The target was HPr from Micrococcales, a small phosphocarrier protein of the bacterial sugar phosphotransferase system.

Target sequence: MLERRVTVAIAEGLHARPAAMFAKLAGEQSAKVTIGKVGGEQVATDSILGVMTLGAGFGDVVLLQADDEGAAEALAVLAEYLATED

Starting nanobody: QVQLQESGGGLVQTGGSLRLSCKASGRTSGILLVAWSRQAPGKQREFVASIFWRSGVTYYSGSVKGRFTVSRDNAKETVYLQMNDLKPEDSAVYYCAASTSLAPSLDLEDVDYWGRGTQVTVSS

The site spanned two helical stretches of HPr, one carrying Arg17, Met21 and Lys24, the other Glu73, Val77, Glu80 and Tyr81. The nanobody's CDR2 lay along the second, CDR3 reached across both, and CDR1 contributed Leu32. Numbering runs sequentially along each chain, with no antibody scheme applied. Every structure here, and every gain, loss or tie in binding, was computed rather than measured.

## Variant 1: Leu32Lys and Asp110Met

In the starting design, the first lead, Leu32 rested against HPr's Glu80 and Tyr81, while Asp110 in CDR3 formed a salt bridge with the target's Lys24. With both replaced, the nanobody was predicted to bind far more weakly, and no reliable pose emerged. A charged lysine may have been a poor substitute beside the tyrosine ring, although the removal of Asp110's charge could also have contributed.

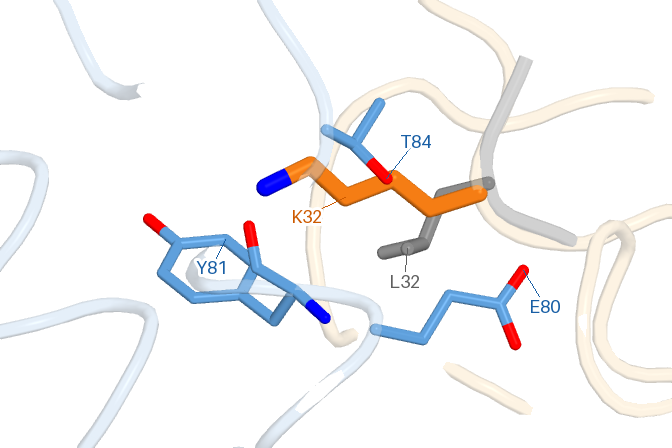
Leu32Lys overlaid on the earlier pose near Glu80, Tyr81 and Thr84, with the old side chain gray, the new one orange and target residues blue. Each close-up shows one of several predicted models, with close polar atoms joined by dashes; a bond that most other predictions lack is treated as absent in the text.

## Variant 2: Trp53Phe, Ser101Pro and Ser105Arg

Trp53 in CDR2 and Ser101 in CDR3 made backbone hydrogen bonds to HPr's Glu80 and Tyr81, respectively; Ser105 only grazed Lys24 and Glu28. Predicted binding was essentially unchanged, so the starting design stayed. Both backbone bonds survived, and Pro101 added contact with the target's Tyr81, Thr84 and Asp86. Arg105, however, leaned on Lys24, bringing two positive charges together, which may have cancelled any benefit.

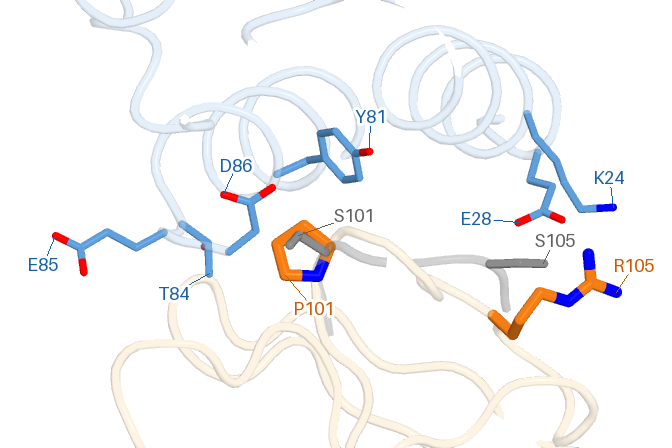
Ser101Pro and Ser105Arg with the target's Lys24, Glu28, Tyr81 and Thr84 to Asp86.

## Variant 3: Val57Ile and Asp107Asn

Val57 in CDR2 sat against HPr's Glu73 and Val77, and Asp107 in CDR3 lay at the fringe of Lys24. Conservative as these edits were, the variant was predicted to bind much more weakly and could not be placed with confidence. Isoleucine may have fitted the helix less well, or neutralizing Asp107 may have removed a useful attraction.

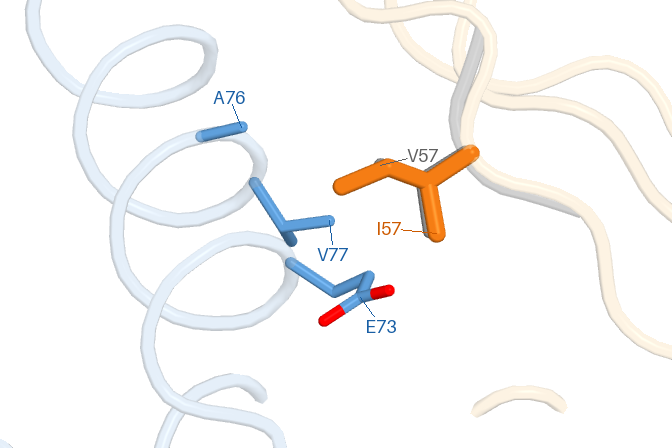
Val57Ile overlaid on the earlier pose beside the target's Glu73, Ala76 and Val77.

## Variant 4: Ser99Phe, Ser101Pro and Val111Ala

Of these CDR3 residues, only Ser101 engaged HPr consistently, through its backbone bond to Tyr81. The combination was predicted to bind far more tightly and became the current lead, carrying all three edits forward.

Pro101 again met the target's Tyr81, Thr84 and Asp86, and the binder's Leu106 now reached Met21. The Tyr59 hydrogen bond to HPr's Gln29 and the Asp110 salt bridge to Lys24 both disappeared. Phe99 and Ala111 made no persistent target contact, but may have reshaped the loop. Since proline had also appeared in the neutral variant 2, it could not take the credit alone.

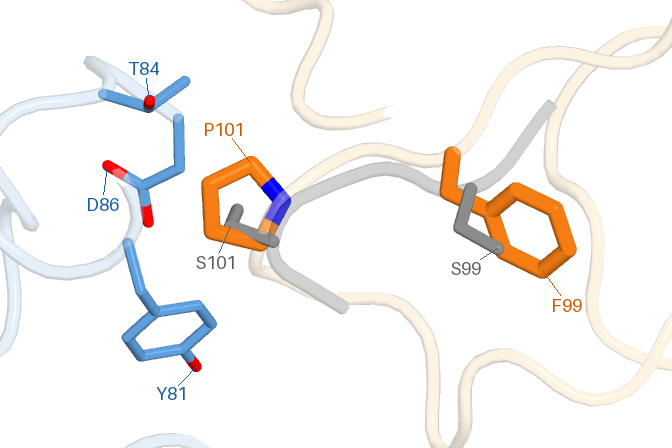
Ser101Pro and Ser99Phe with the target's Tyr81, Thr84 and Asp86.

## Variant 5: Val57Arg and Leu106Ile

In the current lead, Val57 still touched HPr's Glu73 and Val77, and Leu106 lay on Met21. The prediction for this pair was weaker binding. Arg57 kept the same neighbors without forming a salt bridge to Glu73, while Ile106 touched Met21 and Leu25, and Pro101 reached the target's Ile10. These contacts did not explain the decline, though an unpaired charge near Val77 could have been costly.

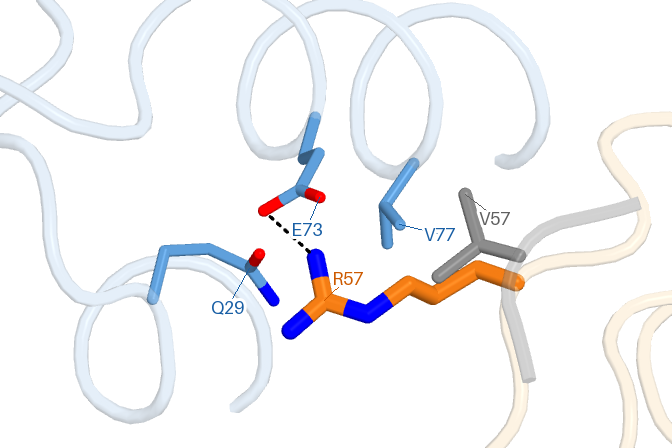
Val57Arg with the target's Gln29, Glu73 and Val77.

## Variant 6: Leu32Met, Arg54Gly and Leu102Tyr

Leu32 contacted HPr's Glu80 and Tyr81, Arg54 in CDR2 lay against Glu80 and bonded to it through the backbone, and Leu102 in CDR3 touched Asp86. This variant was predicted to bind much more weakly.

Tyr102 spread over the target's Ile10, Glu12, Pro18 and Asp86, and the binder's Gly30 gained a main-chain bond with Glu85. But Met32 retained only Tyr81, and Gly54 only its backbone bond. Losing the side-chain cover around Glu80 probably outweighed the additions at the edge.

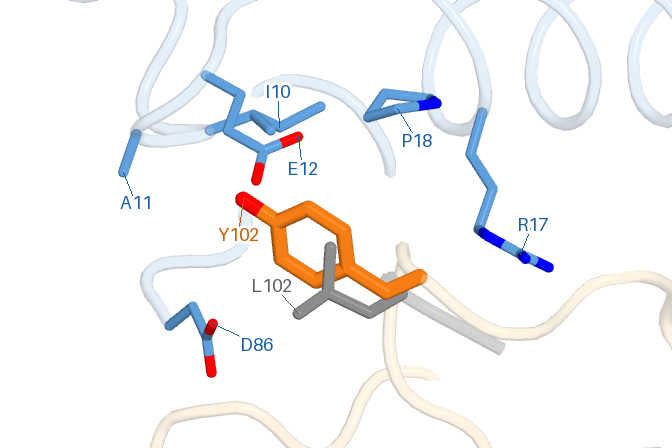
Leu102Tyr with the target's Ile10 to Glu12, Arg17, Pro18 and Asp86.

## Variant 7: Gly30Asn and Pro101Ile

Gly30 in CDR1 skimmed HPr's Thr84 and Glu85, while Pro101 sat among Tyr81, Thr84 and Asp86. The edited nanobody was predicted to bind more tightly and took over as the current lead, with both edits retained. Ile101 preserved proline's contacts, including the backbone bond to Tyr81, and extended to the target's Ile10. Asn30 remained peripheral, so a better hydrophobic fit at 101 was the likelier cause, though it was not tested alone.

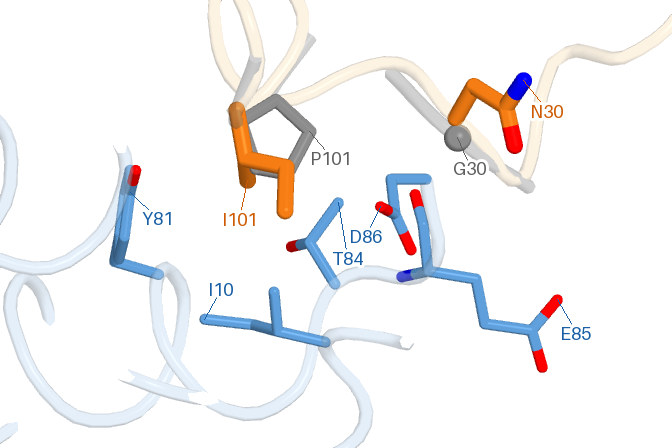
Pro101Ile and Gly30Asn with the target's Ile10, Tyr81 and Thr84 to Asp86.

## Variant 8: Ser55Tyr and Leu102Met

Ser55 in CDR2 touched HPr's Ala76 and hydrogen-bonded to Glu80 through both side chain and backbone; Leu102 rested on Asp86. Tighter binding was predicted, and both edits passed into the new lead.

Tyr55 gave up the side-chain bond but kept the backbone one, covering the target's Arg4, Ala76, Ala79 and Glu80. Small alanines plausibly left room for a ring to lie against the helix. Met102 added Arg17, Leu32 reached Thr84, and Arg54 gained contact with Ala83 and a salt bridge to Glu80.

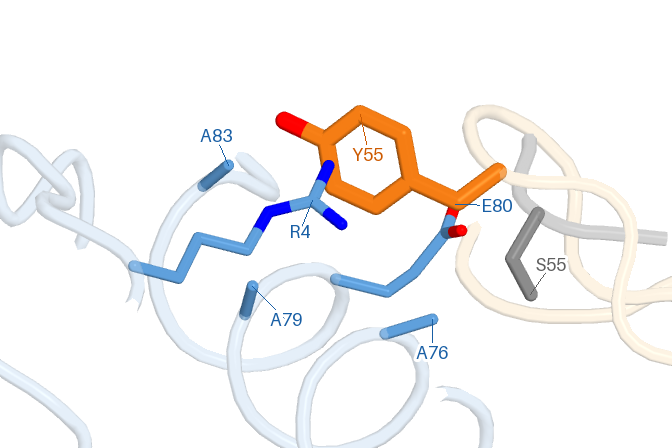
Ser55Tyr with the target's Arg4, Ala76, Ala79, Glu80 and Ala83.

## Variant 9: Leu32Gln and Ile101Thr

Leu32 and Ile101 shared HPr's Tyr81 and Thr84, with the leucine also touching Glu80 and the isoleucine Ile10 and Asp86. Making both polar gave a variant predicted to bind far more weakly, with no dependable pose. The edits probably stripped hydrophobic cover from around Tyr81, but their shares could not be separated.

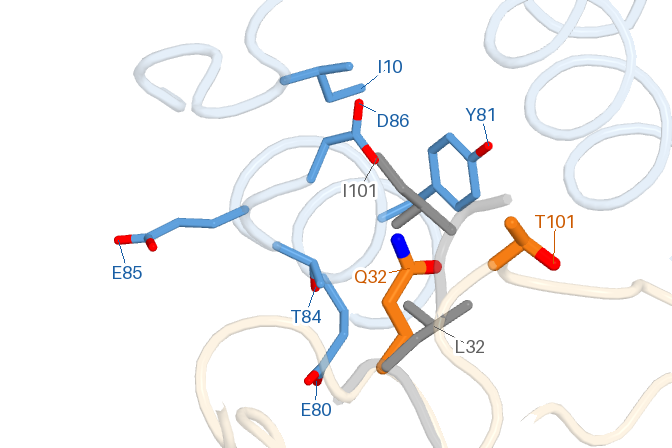
Ile101Thr and Leu32Gln overlaid on the earlier pose near the target's Ile10, Glu80, Tyr81 and Thr84 to Asp86.

## Variant 10: Ser29Tyr and Leu106Trp

Ser29 in CDR1 hydrogen-bonded to HPr's Glu85, and Leu106 now covered Met21 and Leu25. The bulkier variant was predicted to bind more weakly than the current lead.

Tyr29 merely leaned on Glu85, while Trp106 kept leucine's partners and added Tyr81. Asn30 gained a bond to the Glu85 backbone, but the binder's Arg27 lost its bond to the Asp86 backbone and Met102 left Arg17. The large rings may have nudged both loops out of position.

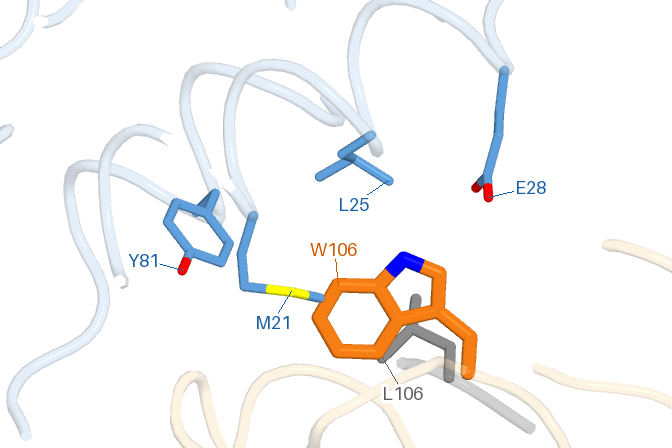
Leu106Trp with the target's Met21, Leu25, Glu28 and Tyr81.

## Variant 11: Val57Gly and Ile101Leu

Val57 lay on HPr's Glu73 and Val77, and Ile101 sat among Ile10, Tyr81, Thr84 and Asp86, its backbone bonded to Tyr81. Here the nanobody was predicted to bind much more weakly.

Gly57 had no lasting target contact. Leu101 kept the same neighbors, but its backbone bond switched to the target's Arg17, which Ala103 also engaged. Meanwhile Arg27 lost its bond to Asp86, Met102 lost Arg17, and Leu106 lost Leu25. An uncovered Val77 and a shifted CDR3 were both plausible causes.

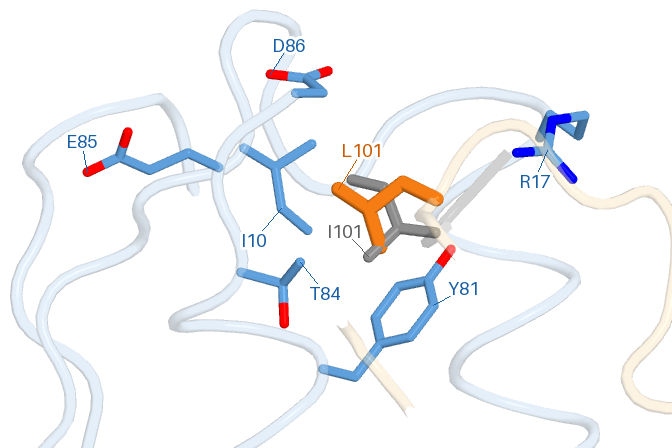
Ile101Leu with the target's Ile10, Arg17, Tyr81 and Thr84 to Asp86.

## Variant 12: Asn30Ser and Tyr55Ala

Asn30 only brushed the end of the HPr chain, whereas Tyr55 spanned Arg4, Ala76, Ala79 and Glu80. Shrinking both led to a prediction of weaker binding. Ser30 stayed marginal, and Ala55 retained just Ala76 and the backbone bond to Glu80. Leu32 also lost the target's Thr84, and Arg54 no longer rested on Ala83 or Thr84, suggesting that the ring had helped seat its neighbors.

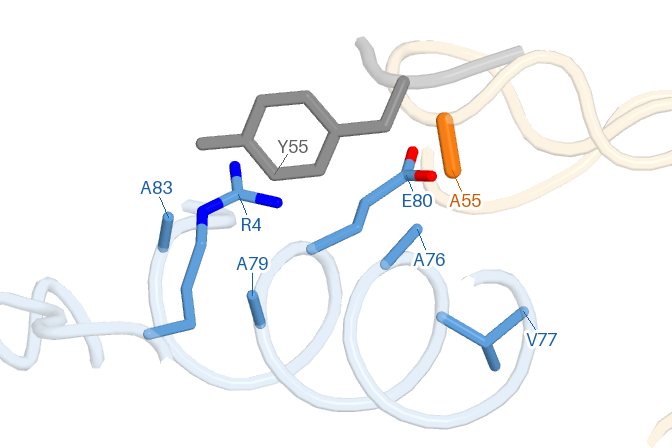
Tyr55Ala with the target's Arg4, Ala76, Val77, Ala79, Glu80 and Ala83.

## Variant 13: Leu32Tyr, Ser105Asn and Leu106Phe

Leu32 was set against HPr's Glu80, Tyr81 and Thr84, Ser105 grazed Met21 and Lys24, and Leu106 contacted Met21 and Leu25. The variant was predicted to bind far more weakly, and its placement was uncertain. Crowding by the new rings was one possibility. Position 32 was the stronger suspect, since every variant altering it had fared very poorly, while an even larger ring at 106 had been less damaging.

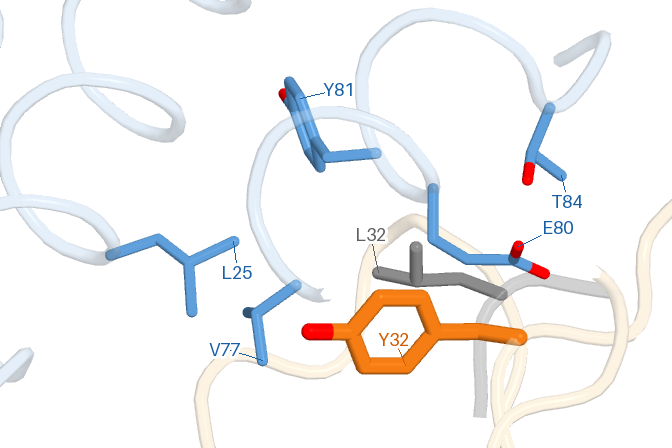
Leu32Tyr with the target's Leu25, Val77, Glu80, Tyr81 and Thr84.

## Variant 14: Arg54Lys, Tyr59Phe and Ile101Thr

Arg54 made a salt bridge with HPr's Glu80, hydrogen-bonded to Thr84 and touched Ala83. Tyr59 in CDR2 hovered near Gln29, Glu73 and Val77, and Ile101 sat between Ile10 and Tyr81. Much weaker binding was predicted, again without a trustworthy pose. Lysine kept the charge but lacked arginine's broad hydrogen-bonding head. Threonine at 101, shared with variant 9, was an equally reasonable explanation.

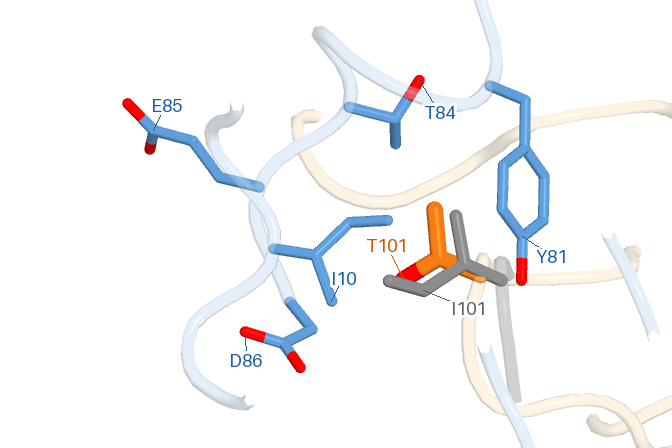
Ile101Thr with the target's Ile10, Tyr81 and Thr84 to Asp86.

## Variant 15: Tyr55Ala and Ile101Pro

These edits removed the ring lying over HPr's Arg4, Ala76 and Ala79 and the isoleucine reaching Ile10 and Asp86. The result was predicted to bind more weakly. Both backbone bonds held, but Ala55 rested only on Ala76, and Pro101 only on Tyr81 and Thr84. Asn30 gained a bond to the Glu85 backbone, while Arg54's contacts thinned as in variant 12 and Met102 left Arg17. A repeat decline with Ala55 strengthened the case for tyrosine.

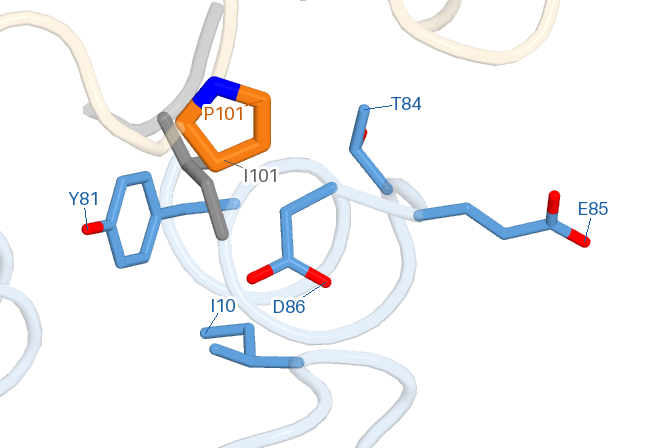
Ile101Pro with the target's Ile10, Tyr81 and Thr84 to Asp86.

## Variant 16: Phe52Trp and Leu106Val

Phe52 in CDR2 lay against HPr's Val77 and Glu80, and Leu106 bridged Met21 and Leu25. Relative to the current lead, this pair was predicted to bind far more weakly. Trp52 added the target's Leu25, but the shorter Val106 no longer reached Met21, and Arg54 lost Ala83. Perhaps the larger ring displaced CDR2 while valine left a gap under CDR3.

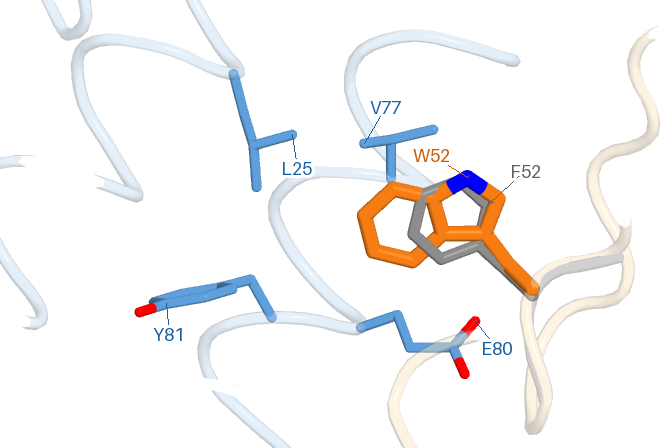
Phe52Trp with the target's Leu25, Val77, Glu80 and Tyr81.

## Variant 17: Arg27Trp and Ser105Phe

Arg27 in CDR1 formed a salt bridge with HPr's Glu85 and bonded to the Asp86 backbone; Ser105 made only glancing contact with Met21 and Lys24. With aromatics at both positions, the nanobody was predicted to bind much more weakly, and no convincing pose was found. Losing a positive partner for the acidic chain end was a likely cost, although Phe105 might also have crowded the helix.

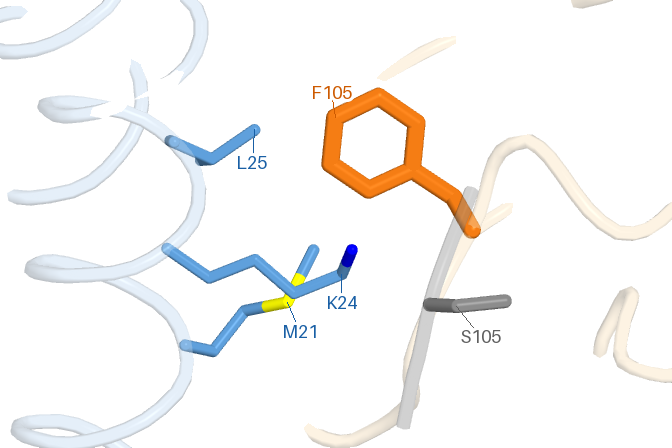
Ser105Phe overlaid on the earlier pose beside the target's Met21, Lys24 and Leu25.

## The best design and what HPr wanted

Variant 8 was the best overall, with a confidently modelled interface and far tighter predicted binding than the start. It carried Gly30Asn, Ser55Tyr, Ser99Phe, Ser101Ile, Leu102Met and Val111Ala.

Final sequence: QVQLQESGGGLVQTGGSLRLSCKASGRTSNILLVAWSRQAPGKQREFVASIFWRYGVTYYSGSVKGRFTVSRDNAKETVYLQMNDLKPEDSAVYYCAAFTIMAPSLDLEDADYWGRGTQVTVSS

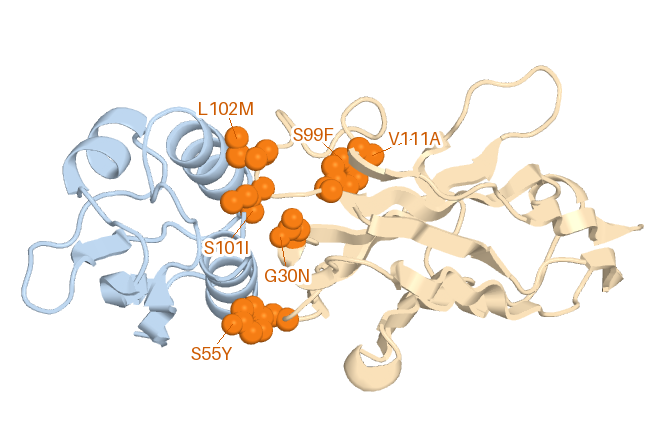
The whole final complex, with HPr pale blue, the nanobody pale orange and side chains that differ from the start as orange spheres.

The predictions favored a binder centered on HPr's Glu80 and Tyr81, though edits always came in groups and single-position preferences remained inferences. Glu80 was held by the backbone of binder residues 53 to 55 and by Arg54, with a tyrosine at 55 covering the nearby alanines. Around Tyr81, the preference was for aliphatic side chains of a particular shape: leucine at 32, and isoleucine at 101 reaching toward Ile10. Phe52 and Val57 covered the target's Val77, Leu106 spanned Met21 and Leu25, and Met102 touched Arg17 and Asp86. The acidic chain end was met by Arg27 and Ser29.

The predictions argued against replacing Leu32, putting threonine at 101, trimming Tyr55, giving up either arginine, or changing the size or branching at 52, 57 and 106. The salt bridge to Lys24 appeared dispensable, and touching more of HPr was no guarantee of tighter predicted binding when the contacts around Glu80 and Tyr81 were disturbed.